Engineer: The binder covers a methionine-rich patch of strands and loops, bordered by basic side chains, on an RNA methyltransferase from Hyphomicrobiales.

The target sequence is: MDERTILAAIEAAASPHGETGRIAMFGGTAVLLGGNMVAALSPRGLLLRVGRDQHAAALSRPGTRPMEMRGRTMEGYLYVDPAGLDEDTLAQWVAMTVGHVAGLPAKAARKARGPKKAEGL

The starting 70-residue minibinder is: SNLTPAQQRQLEDQKDLAEVRRVFAGEPADTRALARRRGWSAARTERTLQLVRGVEDDFLANVRETFARM

A model of the two together, with the target as the first chain:
């Protein structure tokens, strides 16, 4: 499945929940919701932020691999190969990632200079 | 010589931030270099850098929490 279709589907699913945007990051494109990353597409694959609660269930699905940094697994993040995606599997992934990220506090709302508040993980 | 636990975490954070910056590149990318090539305004460049830092901060926080559980 091509990059334009993947990014458009993610952005369309996220937009009812708040402000969306795209940024160029490190040779790829990240889609944000309220300043929080939902997904990023790069030569490494489609990185999805599904959250810690969904991590094990997401990794049990075929065609996934953990996001690792210096040998440590980034819980709540995983890669999917975009070449193996179809409309149905993309919709399932998008529901998981947007479902998680839509529950996070927007970063723009946290620009206030008030006392420290409890934050999402 | 051995580092204290706090010193070890600081060193690991620096390495993790460097790796975060590599994760999204099929080739190395510098937001300021991209901004120069595309002719972005200073305001657009700084806004983009703020968004990039927010994503990097979330990755770094995730790594710190993983380390704290070990």
């Amino acid at each position: 499945m091509d990059e334009r279709t993947i990014l458009a589907a993610i952005e369309a699913a996220a937009s009812p929940h708040g402000e969306t945007g795209r940024i160029a990051m490190f040779g790829g494109t990240a889609v944000l919701l309220g300043g929080n990353m939902v997904a990023a597409l790069s030569p490494r694959g489609l990185l999805l932020r599904v959250g810690r609660d969904q991590h094990a269930a997401a990794l049990s699905r075929p065609g996934t691999r953990p996001m690792e940094m210096r040998g440590r697994t980034m819980e709540g993040y995983l890669y999917v190969d975009p070449a193996g995606l179809d409309e149905d599997t993309l919709a399932q992934w998008v529901a998981m990632t947007v479902g998680h990220v839509a529950g996070l506090p927007a970063k723009a709302a946290r620009k206030a200079r008030g006392p420290k508040k409890a934050e999402g993980l | 010589s051995n580092l204290t636990p706090a010193q070890q975490r600081q060193l690991e954070d620096q390495k993790d931030l460097a790796e975060v910056r590599r994760v999204f590149a099929g080739e190395p990318a510098d937001t300021r270099a991209l901004a120069r090539r595309r002719g972005w305004s200073a305001a657009r460049t700084e806004r983009t850098l703020q968004l990039v830092r927010g994503v990097e901060d979330d990755f770094l926080a995730n790594v710190r929490e993983t380390f704290a559980r070990m």

How do they meet?

Analyst: The structures here are modeled rather than measured, so every binding effect is a prediction. On binder helix 1, E12 and D16 form salt bridges with target R70. Helix 2 lays L51, V55 and F59 across the hydrophobic patch, while its D58 pairs with target R49 and K107. Mutations always refer to the binder, and the baseline is the best design so far.

Engineer: Where does the variant with A29F, L34V and G54A stand against the starting design?

Analyst: Behind it, by prediction. Originally, binder L34 grazes target A24, binder G54 grazes target K107, and binder A29 has no stable partner. The variant cannot be placed reliably, so contacts don't explain the loss.

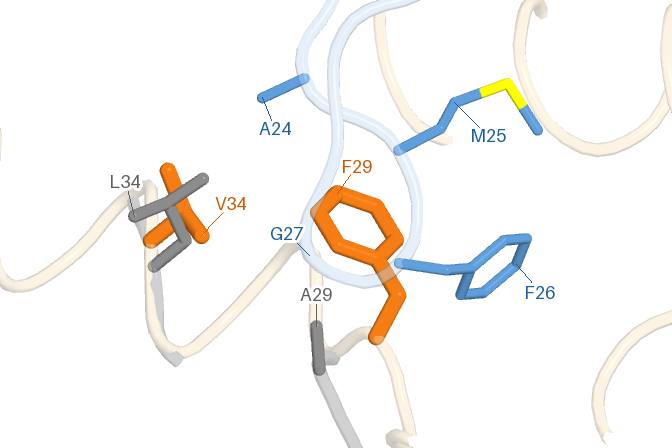
A29F and L34V are overlaid on the earlier pose near target A24, M25 and F26, with old side chains gray, new ones orange and target residues blue. These views use one predicted model apiece and draw its polar contacts as dashes; some don't hold up in repeat predictions, and the text doesn't count them.

Engineer: Are E19M, A29E and D58Q likely to reinforce the interaction?

Analyst: No, they are predicted to undermine it. Binder E19 originally rests against target M69 and R70, and the new binding mode is uncertain. Neutral glutamine cannot keep binder D58's salt bridges, a plausible cause, though the mutations aren't separated.

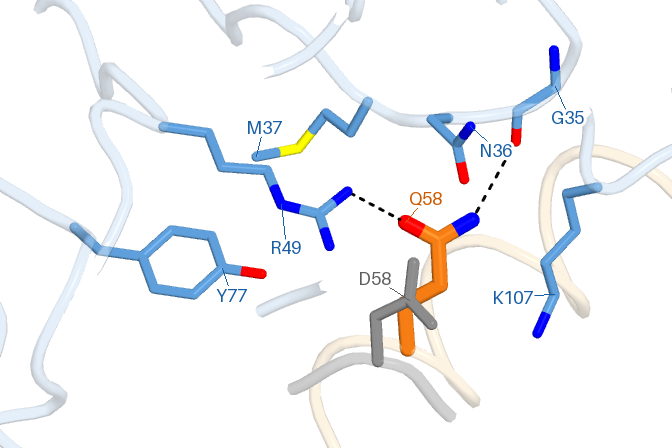
D58Q is shown with target R49, Y77 and K107.

Engineer: In which direction does D58P push binding?

Analyst: Sharply downward in the model, with no dependable placement. Proline removes the charge facing target R49 and K107 and lacks the backbone hydrogen that a helix needs, so it may also distort helix 2.

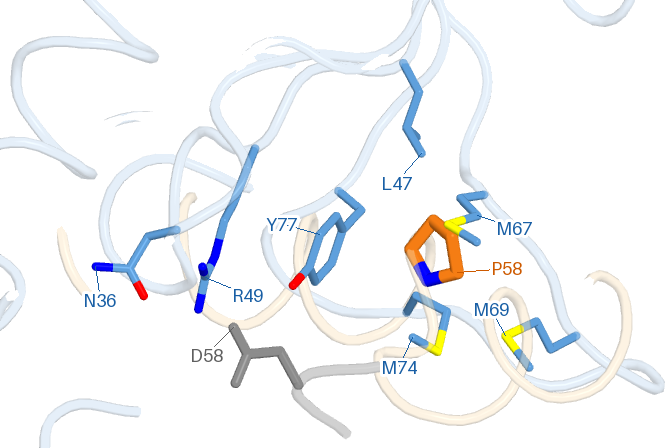
D58P is overlaid on the earlier pose near target N36, R49 and Y77.

Engineer: Does the variant with Q14E, D30N and D57E gain or lose affinity?

Analyst: It gains a great deal of predicted affinity and becomes the baseline. None of these positions holds a steady contact before or after, but the binder shifts. Its E27 now lies against target M25 and hydrogen-bonds to the backbone of target F26, while its R38 meets target L121. The benefit seems indirect, and no single mutation can be credited.

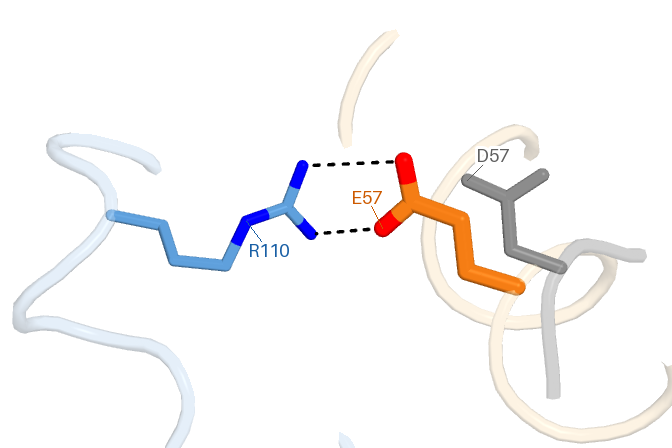
D57E is shown with target R110.

Engineer: Would L51F leave it binding any differently?

Analyst: Essentially no differently, as modeled, so leucine stays. Both side chains reach from helix 2 to target I23 and L32, and the ring adds target G35. This spot seems to accept extra bulk without rewarding it.

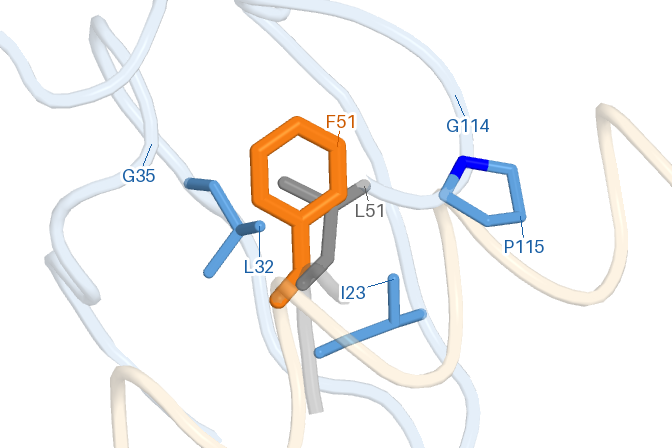
L51F is shown with target I23, L32 and G35.

Engineer: Tighter or looser after Q50E?

Analyst: Neither, by prediction, and the baseline stands. On helix 2, glutamine only brushes target A112 and glutamate finds no lasting partner, so the added charge probably has little to act on.

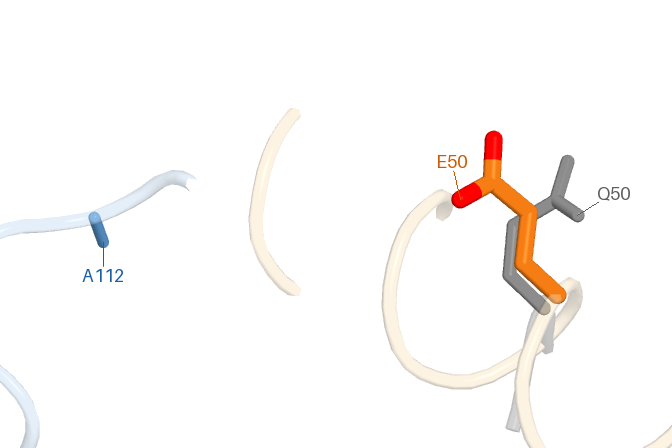
Q50E is shown with target A112.

Engineer: Where do D16F, F24L and F59Y put the binder relative to the baseline?

Analyst: Behind it in computed binding. Binder position 16 trades salt bridges with target R70 and R72 for packing against target M69, R72 and M74, and binder E12 loses its bridge too. The leucine keeps touching target F26, while the tyrosine exchanges target M37 for F26. Lost charge pairing may outweigh the new packing.

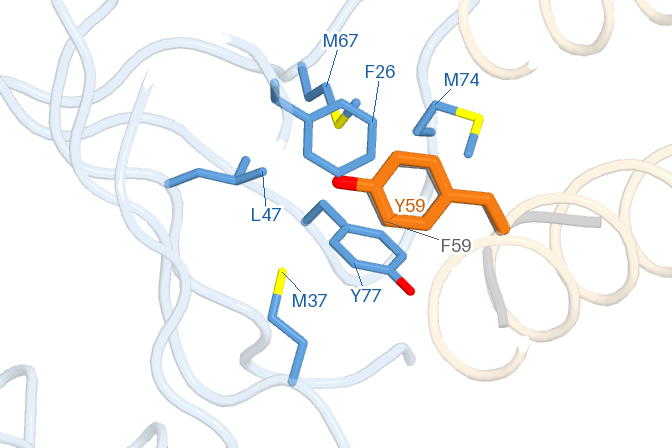
F59Y is shown with target F26, M37, M67, M74 and Y77.

Engineer: Should E12D, V20M and T48V reinforce the interaction?

Analyst: No, they are expected to undermine it badly. The shorter aspartate loses a salt bridge and a backbone hydrogen bond with target R70, suggesting that reach matters. The methionine retains contact with target M69, while binder position 48 moves from target I23 to G120. Any of these mutations could contribute.

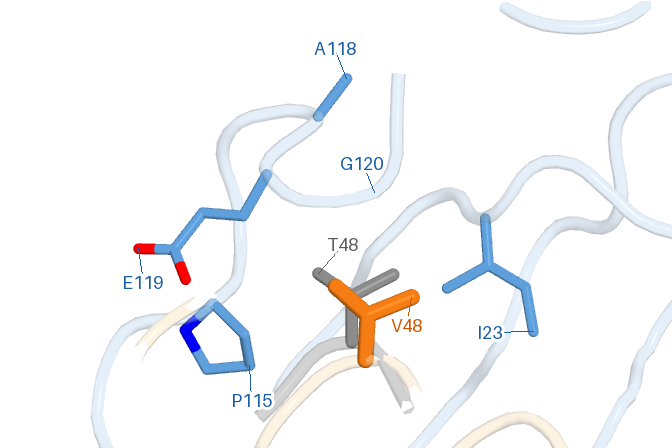
T48V is shown with target I23 and G120.

Engineer: Which way do K15E, R44Y and D58H push binding?

Analyst: Steeply downward, by prediction. K15E turns a like-charge encounter with target R70 into a salt bridge, but binder E12 loses its own bridge there. R44Y swaps glancing contacts with the target's tail for packing on target K116. The histidine hydrogen-bonds to target R49 and Y77, probably a poor substitute for aspartate's salt bridges.

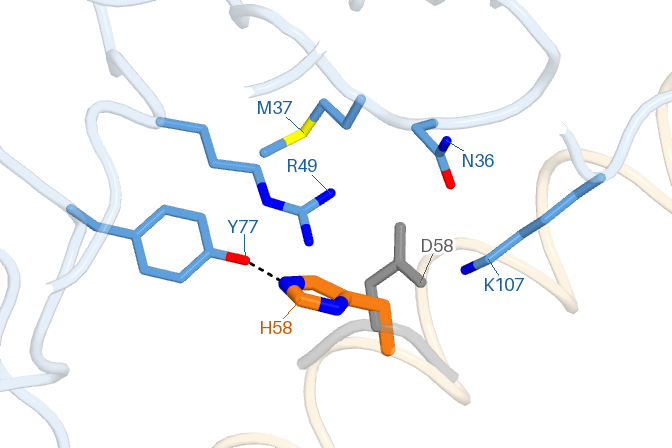
D58H is shown with target R49, Y77 and K107.

Engineer: Is affinity gained or lost with K15L, W40Y and D58A?

Analyst: Much is lost in the model. In the baseline, binder K15 leans on target R70, and the binder's loop residue W40 on target L121. The variant has no trustworthy pose, but alanine cannot pair with target R49 or K107, which fits the other losses involving binder D58.

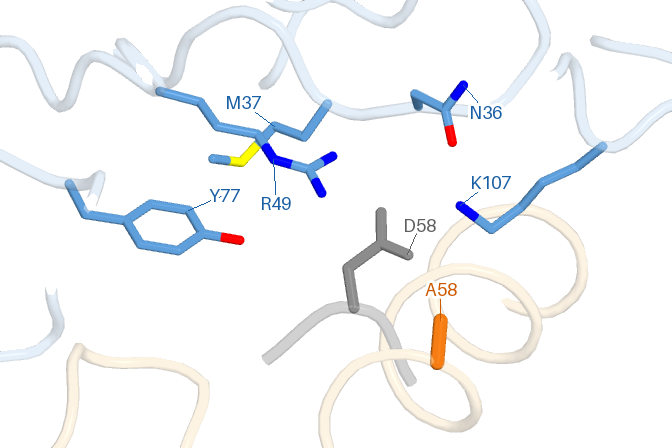
D58A is overlaid on the earlier pose near target R49, Y77 and K107.

Engineer: Would a variant with D13N, E27R and R69Q bind any differently?

Analyst: Yes, more weakly, as predicted. D13N gives up a salt bridge with target R72, and R69Q one with target E75. E27R leaves target M25 and F26 and merely skims target A24. The binder shifts, and a new backbone hydrogen bond from its F24 to target F26 apparently fails to compensate.

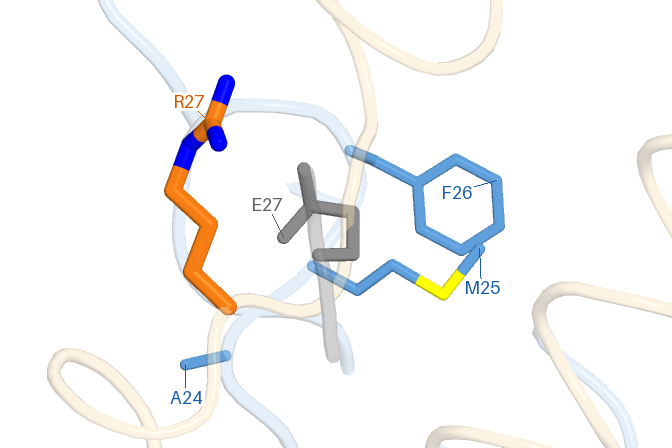
E27R is shown with target A24, M25 and F26.

Engineer: Tighter or looser with L34F, R47E and V55M?

Analyst: Looser, in the model. Faint contacts become firmer, with the phenylalanine against target A24 and L121 and the glutamate against target R113. The methionine keeps target M25 and M37 and adds I23 and A30. However, binder F59 loses target M37, so the longer side chain may crowd its neighbor one helical turn away.

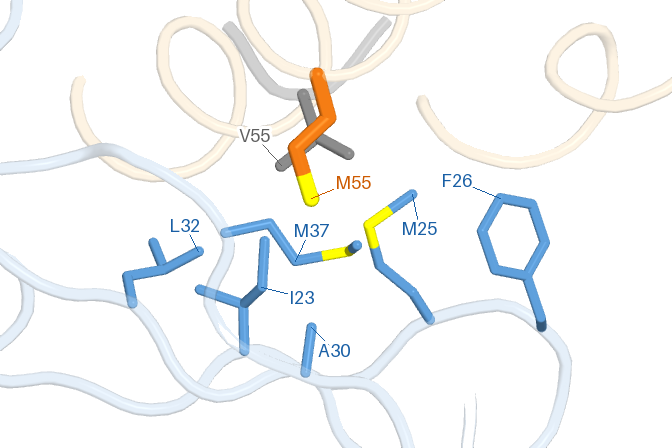
V55M is shown with target I23, M25, A30 and M37.

Engineer: Where does the L34H variant stand?

Analyst: Level with the baseline in predicted binding, and it isn't kept. This helix 1 position goes from grazing target A24 to resting on target L121, suggesting a tolerant edge of the interface.

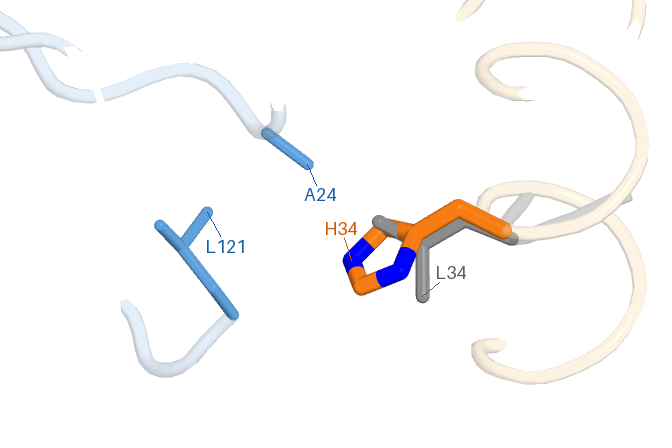
L34H is shown with target A24 and L121.

Engineer: Is D13E likely to reinforce the interaction?

Analyst: Yes, the prediction is stronger, and this becomes the baseline. Binder position 13 actually loses its salt bridge with target R72, but binder E12 takes up that arginine and binder F67 settles against it. Binder F59 also reaches target F26. The longer acid may help by letting other contacts rearrange.

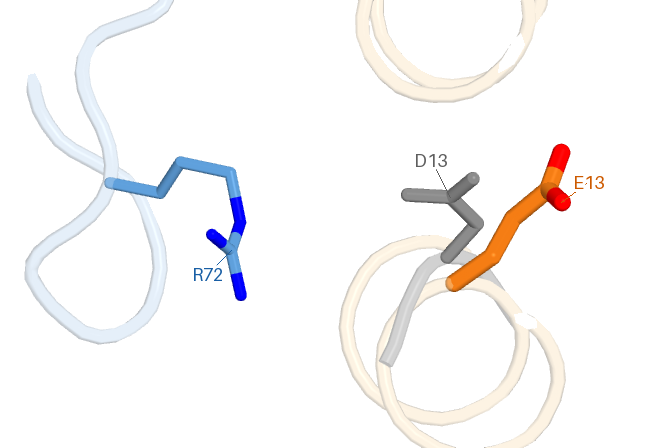
D13E is shown with target R72.

Engineer: In which direction does E65I move binding?

Analyst: Computed binding stays put, and glutamate is retained. Near the end of helix 2, isoleucine preserves the packing against target R52 without the salt bridge, so that charge pair looks dispensable.

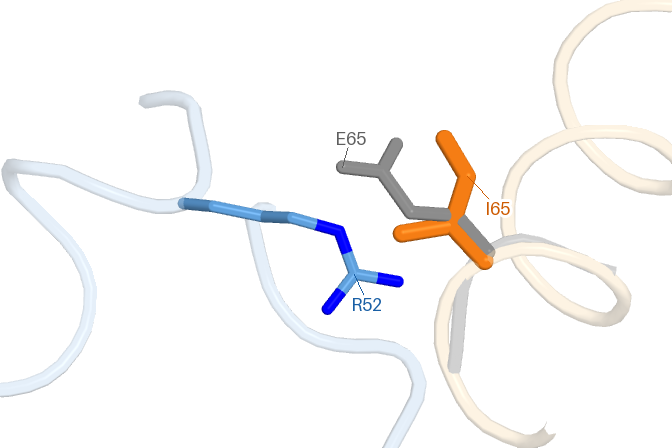
E65I is shown with target R52.

Engineer: Does the F59M variant gain or lose affinity?

Analyst: Neither; modeled affinity is conserved and the baseline holds. Methionine keeps target M67, M74 and Y77 but lets go of target F26, M37 and M69. A flexible hydrophobic side chain apparently suffices here.

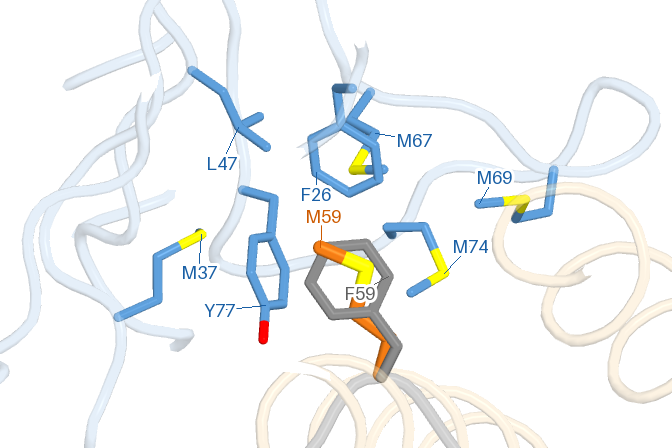
F59M is shown with target F26, M37, M67, M69, M74 and Y77.

Engineer: Which design comes out best overall?

Analyst: The one carrying D13E, Q14E, D30N and D57E, which has a confidently modeled interface and is predicted to bind far better than the start.

Its sequence is: SNLTPAQQRQLEEEKDLAEVRRVFAGEPANTRALARRRGWSAARTERTLQLVRGVEEDFLANVRETFARM

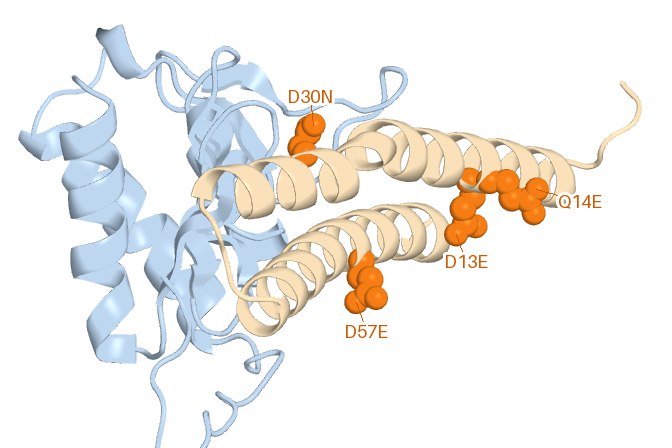
The final complex shows the target in pale blue and the binder in pale orange, with side chains that differ from the start as orange spheres.

Engineer: What does this target want from a binder?

Analyst: The predictions favor a hydrophobic center flanked by well-placed acids. Binder L51, V55 and F59 cover the target's nonpolar patch, with phenylalanine tolerated at 51 and methionine at 59, while binder F24 and E27 hold target M25 and F26. Binder D58 pairs with target R49 and K107, and binder E12 and D16 with target R70 and R72.

They disfavor proline within helix 2 and, less certainly because those mutations come in groups, removing the charge at binder 16 or 58, shortening 12, reversing the charge at 27 or enlarging 55. Extra packing alone doesn't ensure a predicted gain. Conservative mutations outside the direct contacts deserve attention, since they appear to improve how the binder sits.